The target is the FAD assembly factor SdhE of Xanthomonas campestris pv. campestris.

Target sequence: MEKEMDEDTLLKKLRWRCRRGMRELDQLFGRYLDRRWAQAPAAERAVFLQLLDCEDDKLWRWFMGYEACPDADNAALIADIRAMPA

Starting antibody Fv, numbered sequentially along each chain: VH: EVQLVQSGAEVKKPGESLKISCKGSGYTFTSYYIGWVRQMPGKGLEWMGMIYIGDSSTYYSEKFKVQVTISADKSISTAYLQWSSLKASDTAMYYCARSPGDRPIVLDYWGQGTLVTVSS VL: DIVMTQTPLSLSVTPGQPASISCRSSQSLLLFGLFVYLHWYLQKPGQSPQLLIYEVSNRASGVPDRFSGSGSGTDFTLKISRVEAEDVGVYYCMQASYPPRTFGQGTKVEIK

The two are predicted to dock like this:
Amino acid sequence: MEKEMDEDTLLKKLRWRCRRGMRELDQLFGRYLDRRWAQAPAAERAVFLQLLDCEDDKLWRWFMGYEACPDADNAALIADIRAMPA
Amino acid sequence: EVQLVQSGAEVKKPGESLKISCKGSGYTFTSYYIGWVRQMPGKGLEWMGMIYIGDSSTYYSEKFKVQVTISADKSISTAYLQWSSLKASDTAMYYCARSPGDRPIVLDYWGQGTLVTVSS
Amino acid sequence: DIVMTQTPLSLSVTPGQPASISCRSSQSLLLFGLFVYLHWYLQKPGQSPQLLIYEVSNRASGVPDRFSGSGSGTDFTLKISRVEAEDVGVYYCMQASYPPRTFGQGTKVEIK
């Protein structure tokens, strides 16, 4: 049987991936991981993982509104993360 | 020492083309945006747009999107502002200014300005 | 585009007295519930603009502590606690919370 990664180990890896070195992205991804990840459906979690694979320059431009994100699922999640309370 | 040195003043006629330059030194040019700001005679500052030197991505204010072209040549640490056909209303002072690539929200260093005069 | 409105447009100040400049935005500059990218620039006579204050209240390097910024939401203020002759020029607020970046119309400060 293939050994499953436990949730605690996964969260540590995700926490590391969310630390982008840009203040805005660190805050936006951190609050999603802190508040939404545990309750997020598998499909939403998959979209979040896709976002974490995107380049920081693109992520910043999408979150700040300089460019429209071309992927509809990514764009919807970006909008949700932007709207989360401080 | 961070410097942005702009090309010299220009006197042009309507319909002529023009390309003015902004050369950066004293920092890693490709890690910054270069933005352009217009100041018409006796008027305030207007944001025109910017370029990220690292990937050449450009962002324009809607007012200027068709009016000018922003470009760069990173091999010589230089950004450009260009008109294909000048109008008398393009008479103004043009400033370049840089923004950090990781925090492109502030204009921390400015060039000395290039005065462009367009008259018949 | 976000409209930035400065008041007054012109200010004549006795040396050593305080000065206050207001900047009001057409919508809240609070971004993500966390950040406000409101900056102040000074253009001294015959010079390029220079950064004074970034992110509402942070002084840029080399800016004297007589300059201070405050505000939130749509209302922002630049204060000079004691105006000196070297402070003359045109002060601009600028927002970078929402593209495109926009400047206020400027406030000219003179010594009387």

All structures and outcomes here are computed predictions, and none has been tested in the laboratory.

The first mutant carries heavy Y59K, replacing a CDR-H2 tyrosine that hydrogen-bonds to target R61 and E67 and lies against R61 and Y66. Following this edit, the target is predicted to be bound far worse than by the starting Fv, which remains the working design. No reliable complex emerges. Lysine plausibly fails because it removes the ring and brings a positive charge toward target R61.

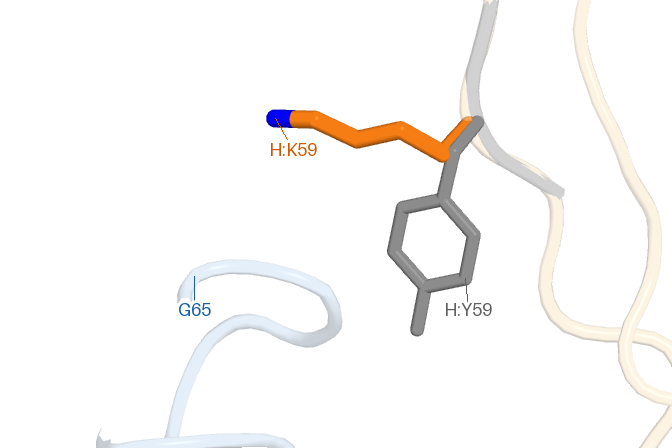
Heavy Y59K near target G65, with the old binder laid onto the new pose, the old side chain gray, the new one orange and the target blue. These views use one predicted model apiece and draw its polar contacts as dashes; a bond that most other predictions lack is treated as absent in the text.

Heavy P104Y replaces a CDR-H3 proline that rests on target W60. By the model's account, the edit makes little difference to binding, and it is not kept. The tyrosine finds no lasting contact, but heavy Y33 now meets target Y66 and heavy D55 pairs with target K58, which may compensate.

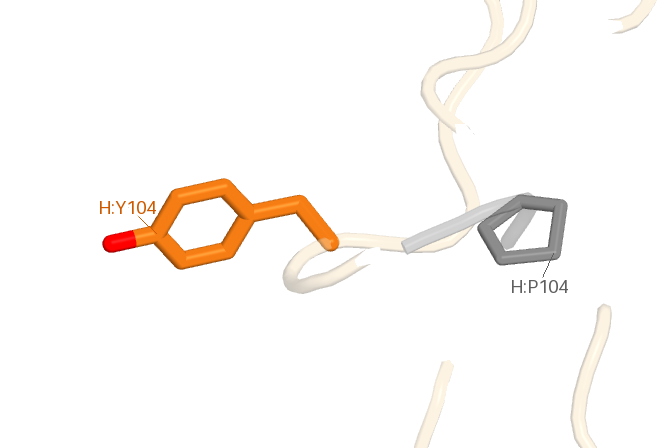
Heavy P104Y, with the old binder laid onto the new pose and no target residue close enough to draw.

The next mutant combines heavy S57T with light F32G, V36A and Y37F. In CDR-L1, F32 sits among target L28, F63, M64 and R82 and makes a backbone hydrogen bond to R31, while light Y37 hydrogen-bonds to target E24 and touches M64. Heavy S57 grazes target R61, and light V36 has no stable contact. Predicted binding strength is far lower than for the working design, and the edits are dropped. The complex cannot be placed with confidence. Losing the well-surrounded light F32 ring is a likely cause, although no edit is isolated.

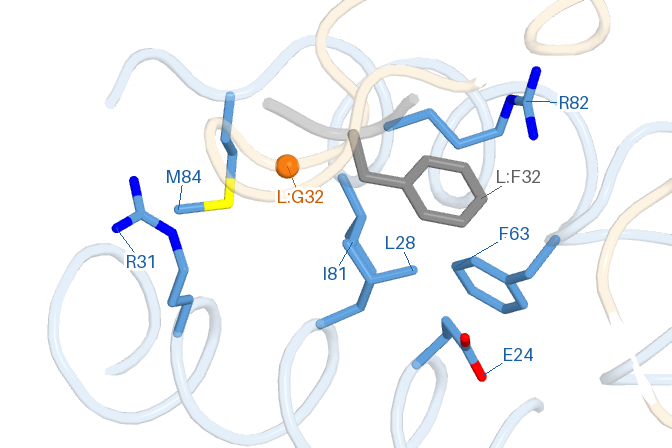
Light F32G with target E24, L28, R31, F63 and R82.

Heavy T28S alters a CDR-H1 residue without a regular partner, and the accompanying light P99N removes a CDR-L3 proline lying against target G65 and Y66. After these edits, the target is expected to be bound about as well as by the working design, which stays unchanged. The serine remains free and the asparagine only brushes target Y66. New packing of heavy R103 against target M22 and E24 may offset the loss.

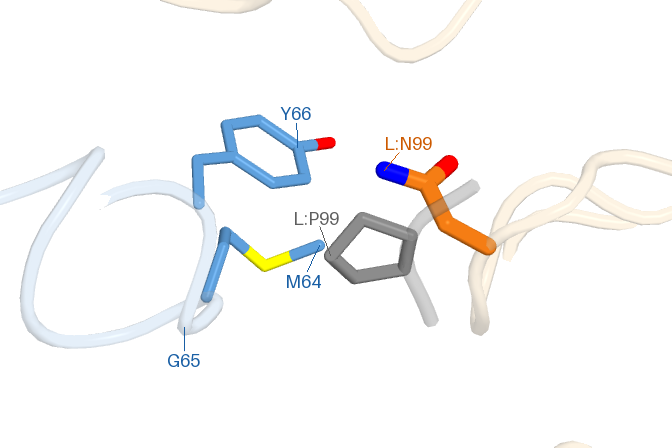
Light P99N with target M64, G65 and Y66.

Light L31K and R101M replace a CDR-L1 leucine touching target M64 and a CDR-L3 arginine that just reaches target Y66. In the model, the pair is a large gain for binding, and it enters the working design. Light K31 still touches target M64 and adds a hydrogen bond to its backbone, despite approaching the positive R82. Light M101 makes no persistent contact. The gain could reflect the new bond, removal of the arginine's charge, or shifts elsewhere, such as heavy Y52 bonding to target D57.

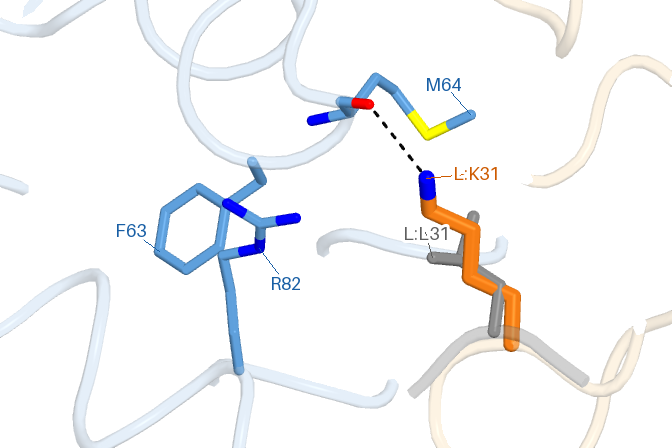
Light L31K with target F63, M64 and R82.

Heavy Y52W, D55Q and G101L come together with light E55Y. Beforehand, heavy Y52 hydrogen-bonds to target D57, heavy G101 skims target M22 and W60, and heavy D55 and light E55 form salt bridges with target R61 and R23, respectively. Computed binding is far weaker than for the working design, so none is retained. Heavy W52 lies against target W60, R61 and Y66, heavy Q55 hydrogen-bonds to target E55 and R61, and light Y55 rests on target R23, while heavy L101 hardly engages. The lost salt bridges or added bulk in CDR-H3 may outweigh these contacts.

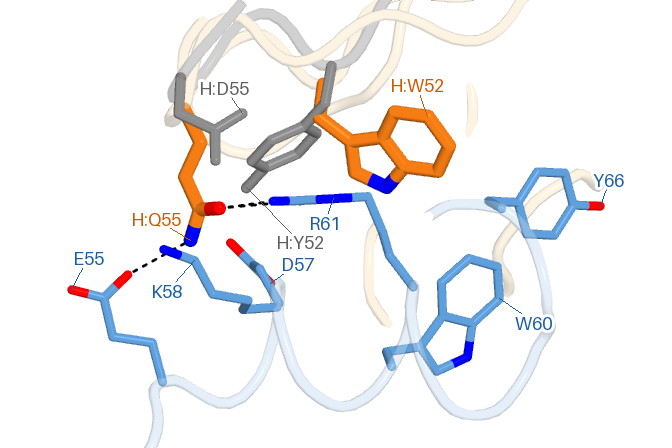
Heavy Y52W and D55Q with target E55, D57, K58, W60, R61 and Y66.

Heavy D55A removes the CDR-H2 carboxylate that pairs with target R61. Following this edit, the target is predicted to be bound slightly better, and the mutant becomes the working design. Alanine only grazes target D57 and R61, and heavy Y52 and S57 each lose a hydrogen bond. The contacts do not explain the gain, though removing an acid near target D57 may help.

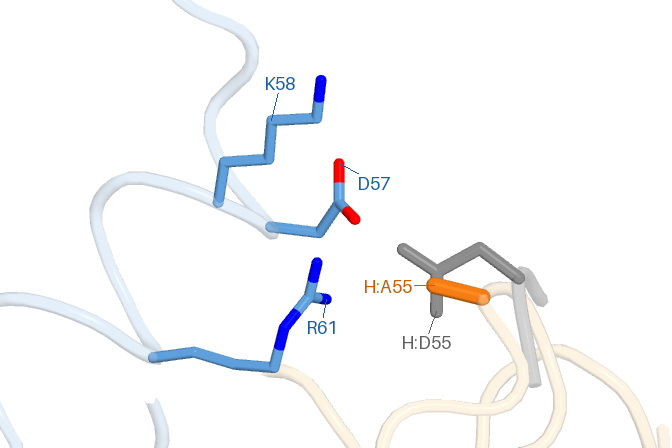
Heavy D55A with target D57, K58 and R61.

Heavy A55V enlarges that lightly engaged alanine, while light F32Q replaces the ring now lodged among target E24, L28, M64 and R82. The model reads the pair as a large loss for binding, and it is discarded. No dependable pose is found. Polar glutamine probably suits this largely hydrophobic site poorly, although the valine may contribute.

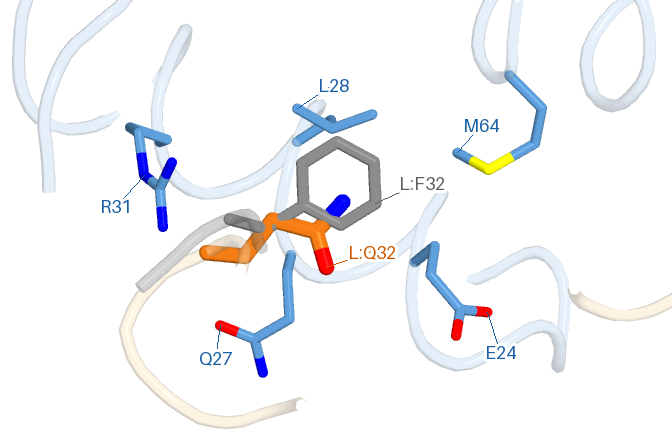
Light F32Q with target E24, Q27, L28, R31 and M64, the old binder laid onto the new pose.

Heavy A55D restores the aspartate beside target D57 and R61, and heavy G101R replaces a CDR-H3 glycine at the edge of target W60. Predicted binding strength is lower than for the working design, which stands. Heavy D55 and R101 form salt bridges with target R61 and D57, respectively, but heavy P104 loses its packing against target E24 and W60. The arginine may displace the loop at a cost that the new charge pairs do not repay.

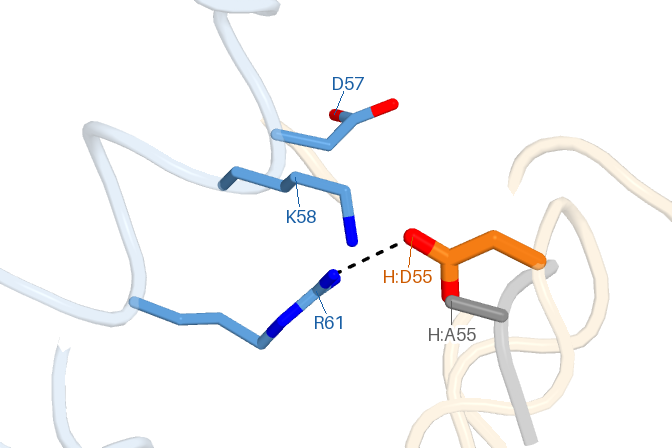
Heavy A55D with target D57, K58 and R61.

Another mutant joins heavy A55D, T58A and G101S to light Y37F. The three original heavy residues make only glancing contacts, A55 with target D57 and R61, T58 with Y66, and G101 with W60. Light Y37 bonds to target E24 and touches M64. With these edits, the target is expected to be bound far worse, and the working design is unchanged. Heavy D55 pairs with target R61 but nears the acidic E67, heavy A58 loses contact, and heavy S101 engages only faintly. Light F37 lies against target E24, W60 and M64 without the hydrogen bond. The cause is not isolated, but replacing heavy G101 again accompanies a loss.

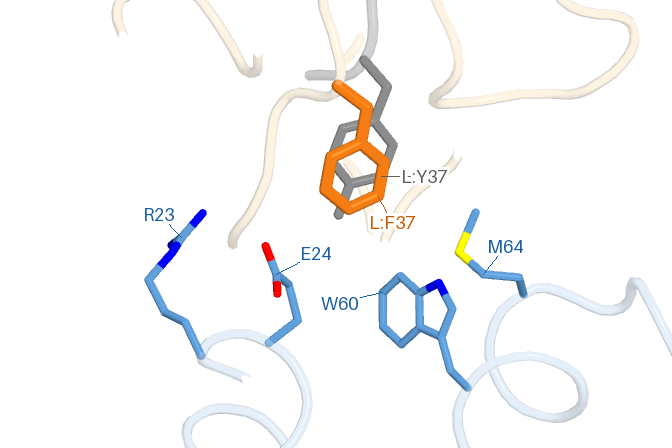
Light Y37F with target R23, E24, W60 and M64.

Heavy A55D and light Y37F are next combined with heavy I105T and light L34I. Heavy I105 meets target Y66 through packing and a backbone hydrogen bond, and light L34 touches target Q27 and A86. As modelled, the set is a slight gain for binding, and all four edits enter the working design. Heavy T105 now rests on target W60, and heavy D55 bridges to target K58 and R61. Light I34 keeps target Q27, and light F37 keeps E24 and M64. The smaller threonine may let CDR-H3 settle against target W60, but no single edit can be credited.

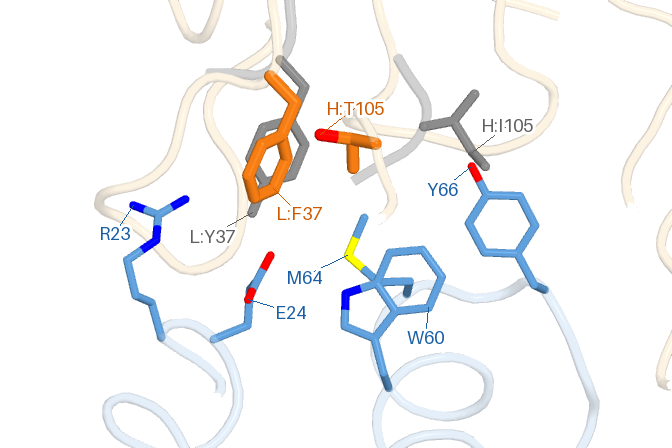
Light Y37F and heavy I105T with target R23, E24, W60, M64 and Y66.

Light K31L and F37Y revert the lysine bonded to the backbone of target M64 and the phenylalanine lying against target E24 and M64. Computed binding strength is about level with the working design, and the reversions are not adopted. Leucine touches target M64 without the bond, while tyrosine regains its bond to E24. Either the changes cancel or neither bond matters much.

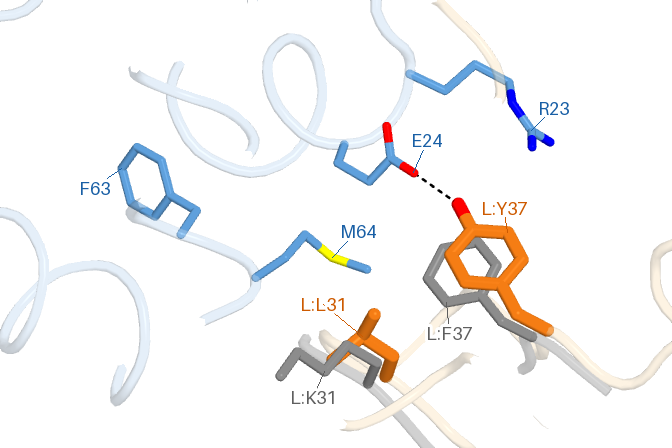
Light F37Y and K31L with target R23, E24, F63 and M64.

Light K31L alone removes the same lysine from beside target M64. Following this edit, the target is predicted to be bound about as well as by the working design, which keeps lysine. Leucine again preserves the packing, so both hydrogen bonds appear dispensable. This suggests that light R101M supplies much of the earlier large gain, although the surrounding sequence has since changed.

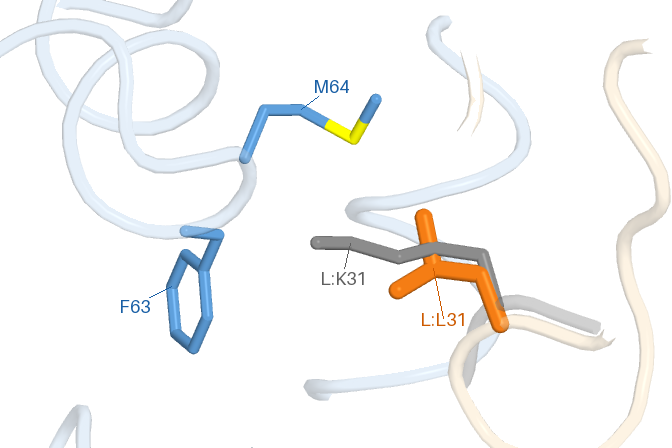
Light K31L with target F63 and M64.

Heavy Y59D replaces the ring lying against target Y66, and light G33Y replaces a CDR-L1 glycine that just reaches target A86. The model treats the pair as a large loss for binding, and neither is kept. It yields no trustworthy pose. As with Y59K, losing the heavy Y59 ring is a plausible cause, though light Y33 may also crowd the target's C-terminus.

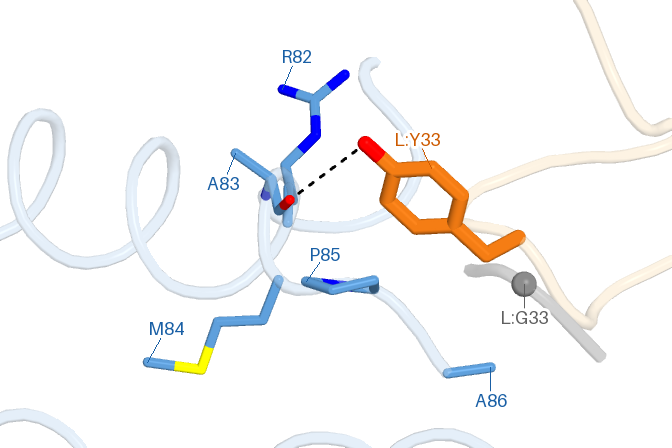
Light G33Y with target R82, A83, M84, P85 and A86.

The best design overall carries heavy I105T and light L31K, L34I, Y37F and R101M, and is predicted to bind far better than the starting Fv, with a confidently modelled interface.

Final sequence: VH: EVQLVQSGAEVKKPGESLKISCKGSGYTFTSYYIGWVRQMPGKGLEWMGMIYIGDSSTYYSEKFKVQVTISADKSISTAYLQWSSLKASDTAMYYCARSPGDRPTVLDYWGQGTLVTVSS VL: DIVMTQTPLSLSVTPGQPASISCRSSQSLLKFGIFVFLHWYLQKPGQSPQLLIYEVSNRASGVPDRFSGSGSGTDFTLKISRVEAEDVGVYYCMQASYPPMTFGQGTKVEIK

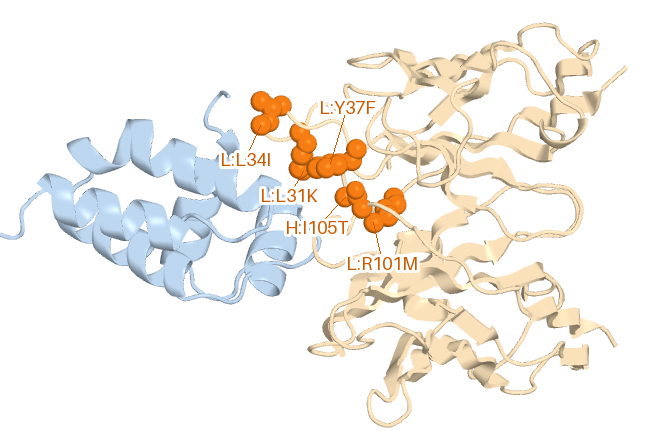
The final complex, with the target pale blue, the binder pale orange and side chains that differ from the start as orange spheres.

The predictions favor a binder with aromatic rings at two sites: light F32 among target L28, F63, M64 and R82, and heavy Y59 against target Y66. Around target W60 they favor a compact CDR-H3, with heavy G101 retained and heavy P104 and T105 making contact, although the proline is replaceable. Light F35 and either phenylalanine or tyrosine at light 37 cover target E24, while light E55 pairs with target R23. Light 31 accepts leucine or lysine against target M64, heavy 55 accepts alanine or aspartate, and methionine appears preferable to arginine at light 101. The predictions argue against a charged residue at heavy 59 and, on the evidence of combined edits only, against removing the light F32 ring or adding a side chain at heavy 101. An extra hydrogen bond or salt bridge does not by itself ensure better predicted binding.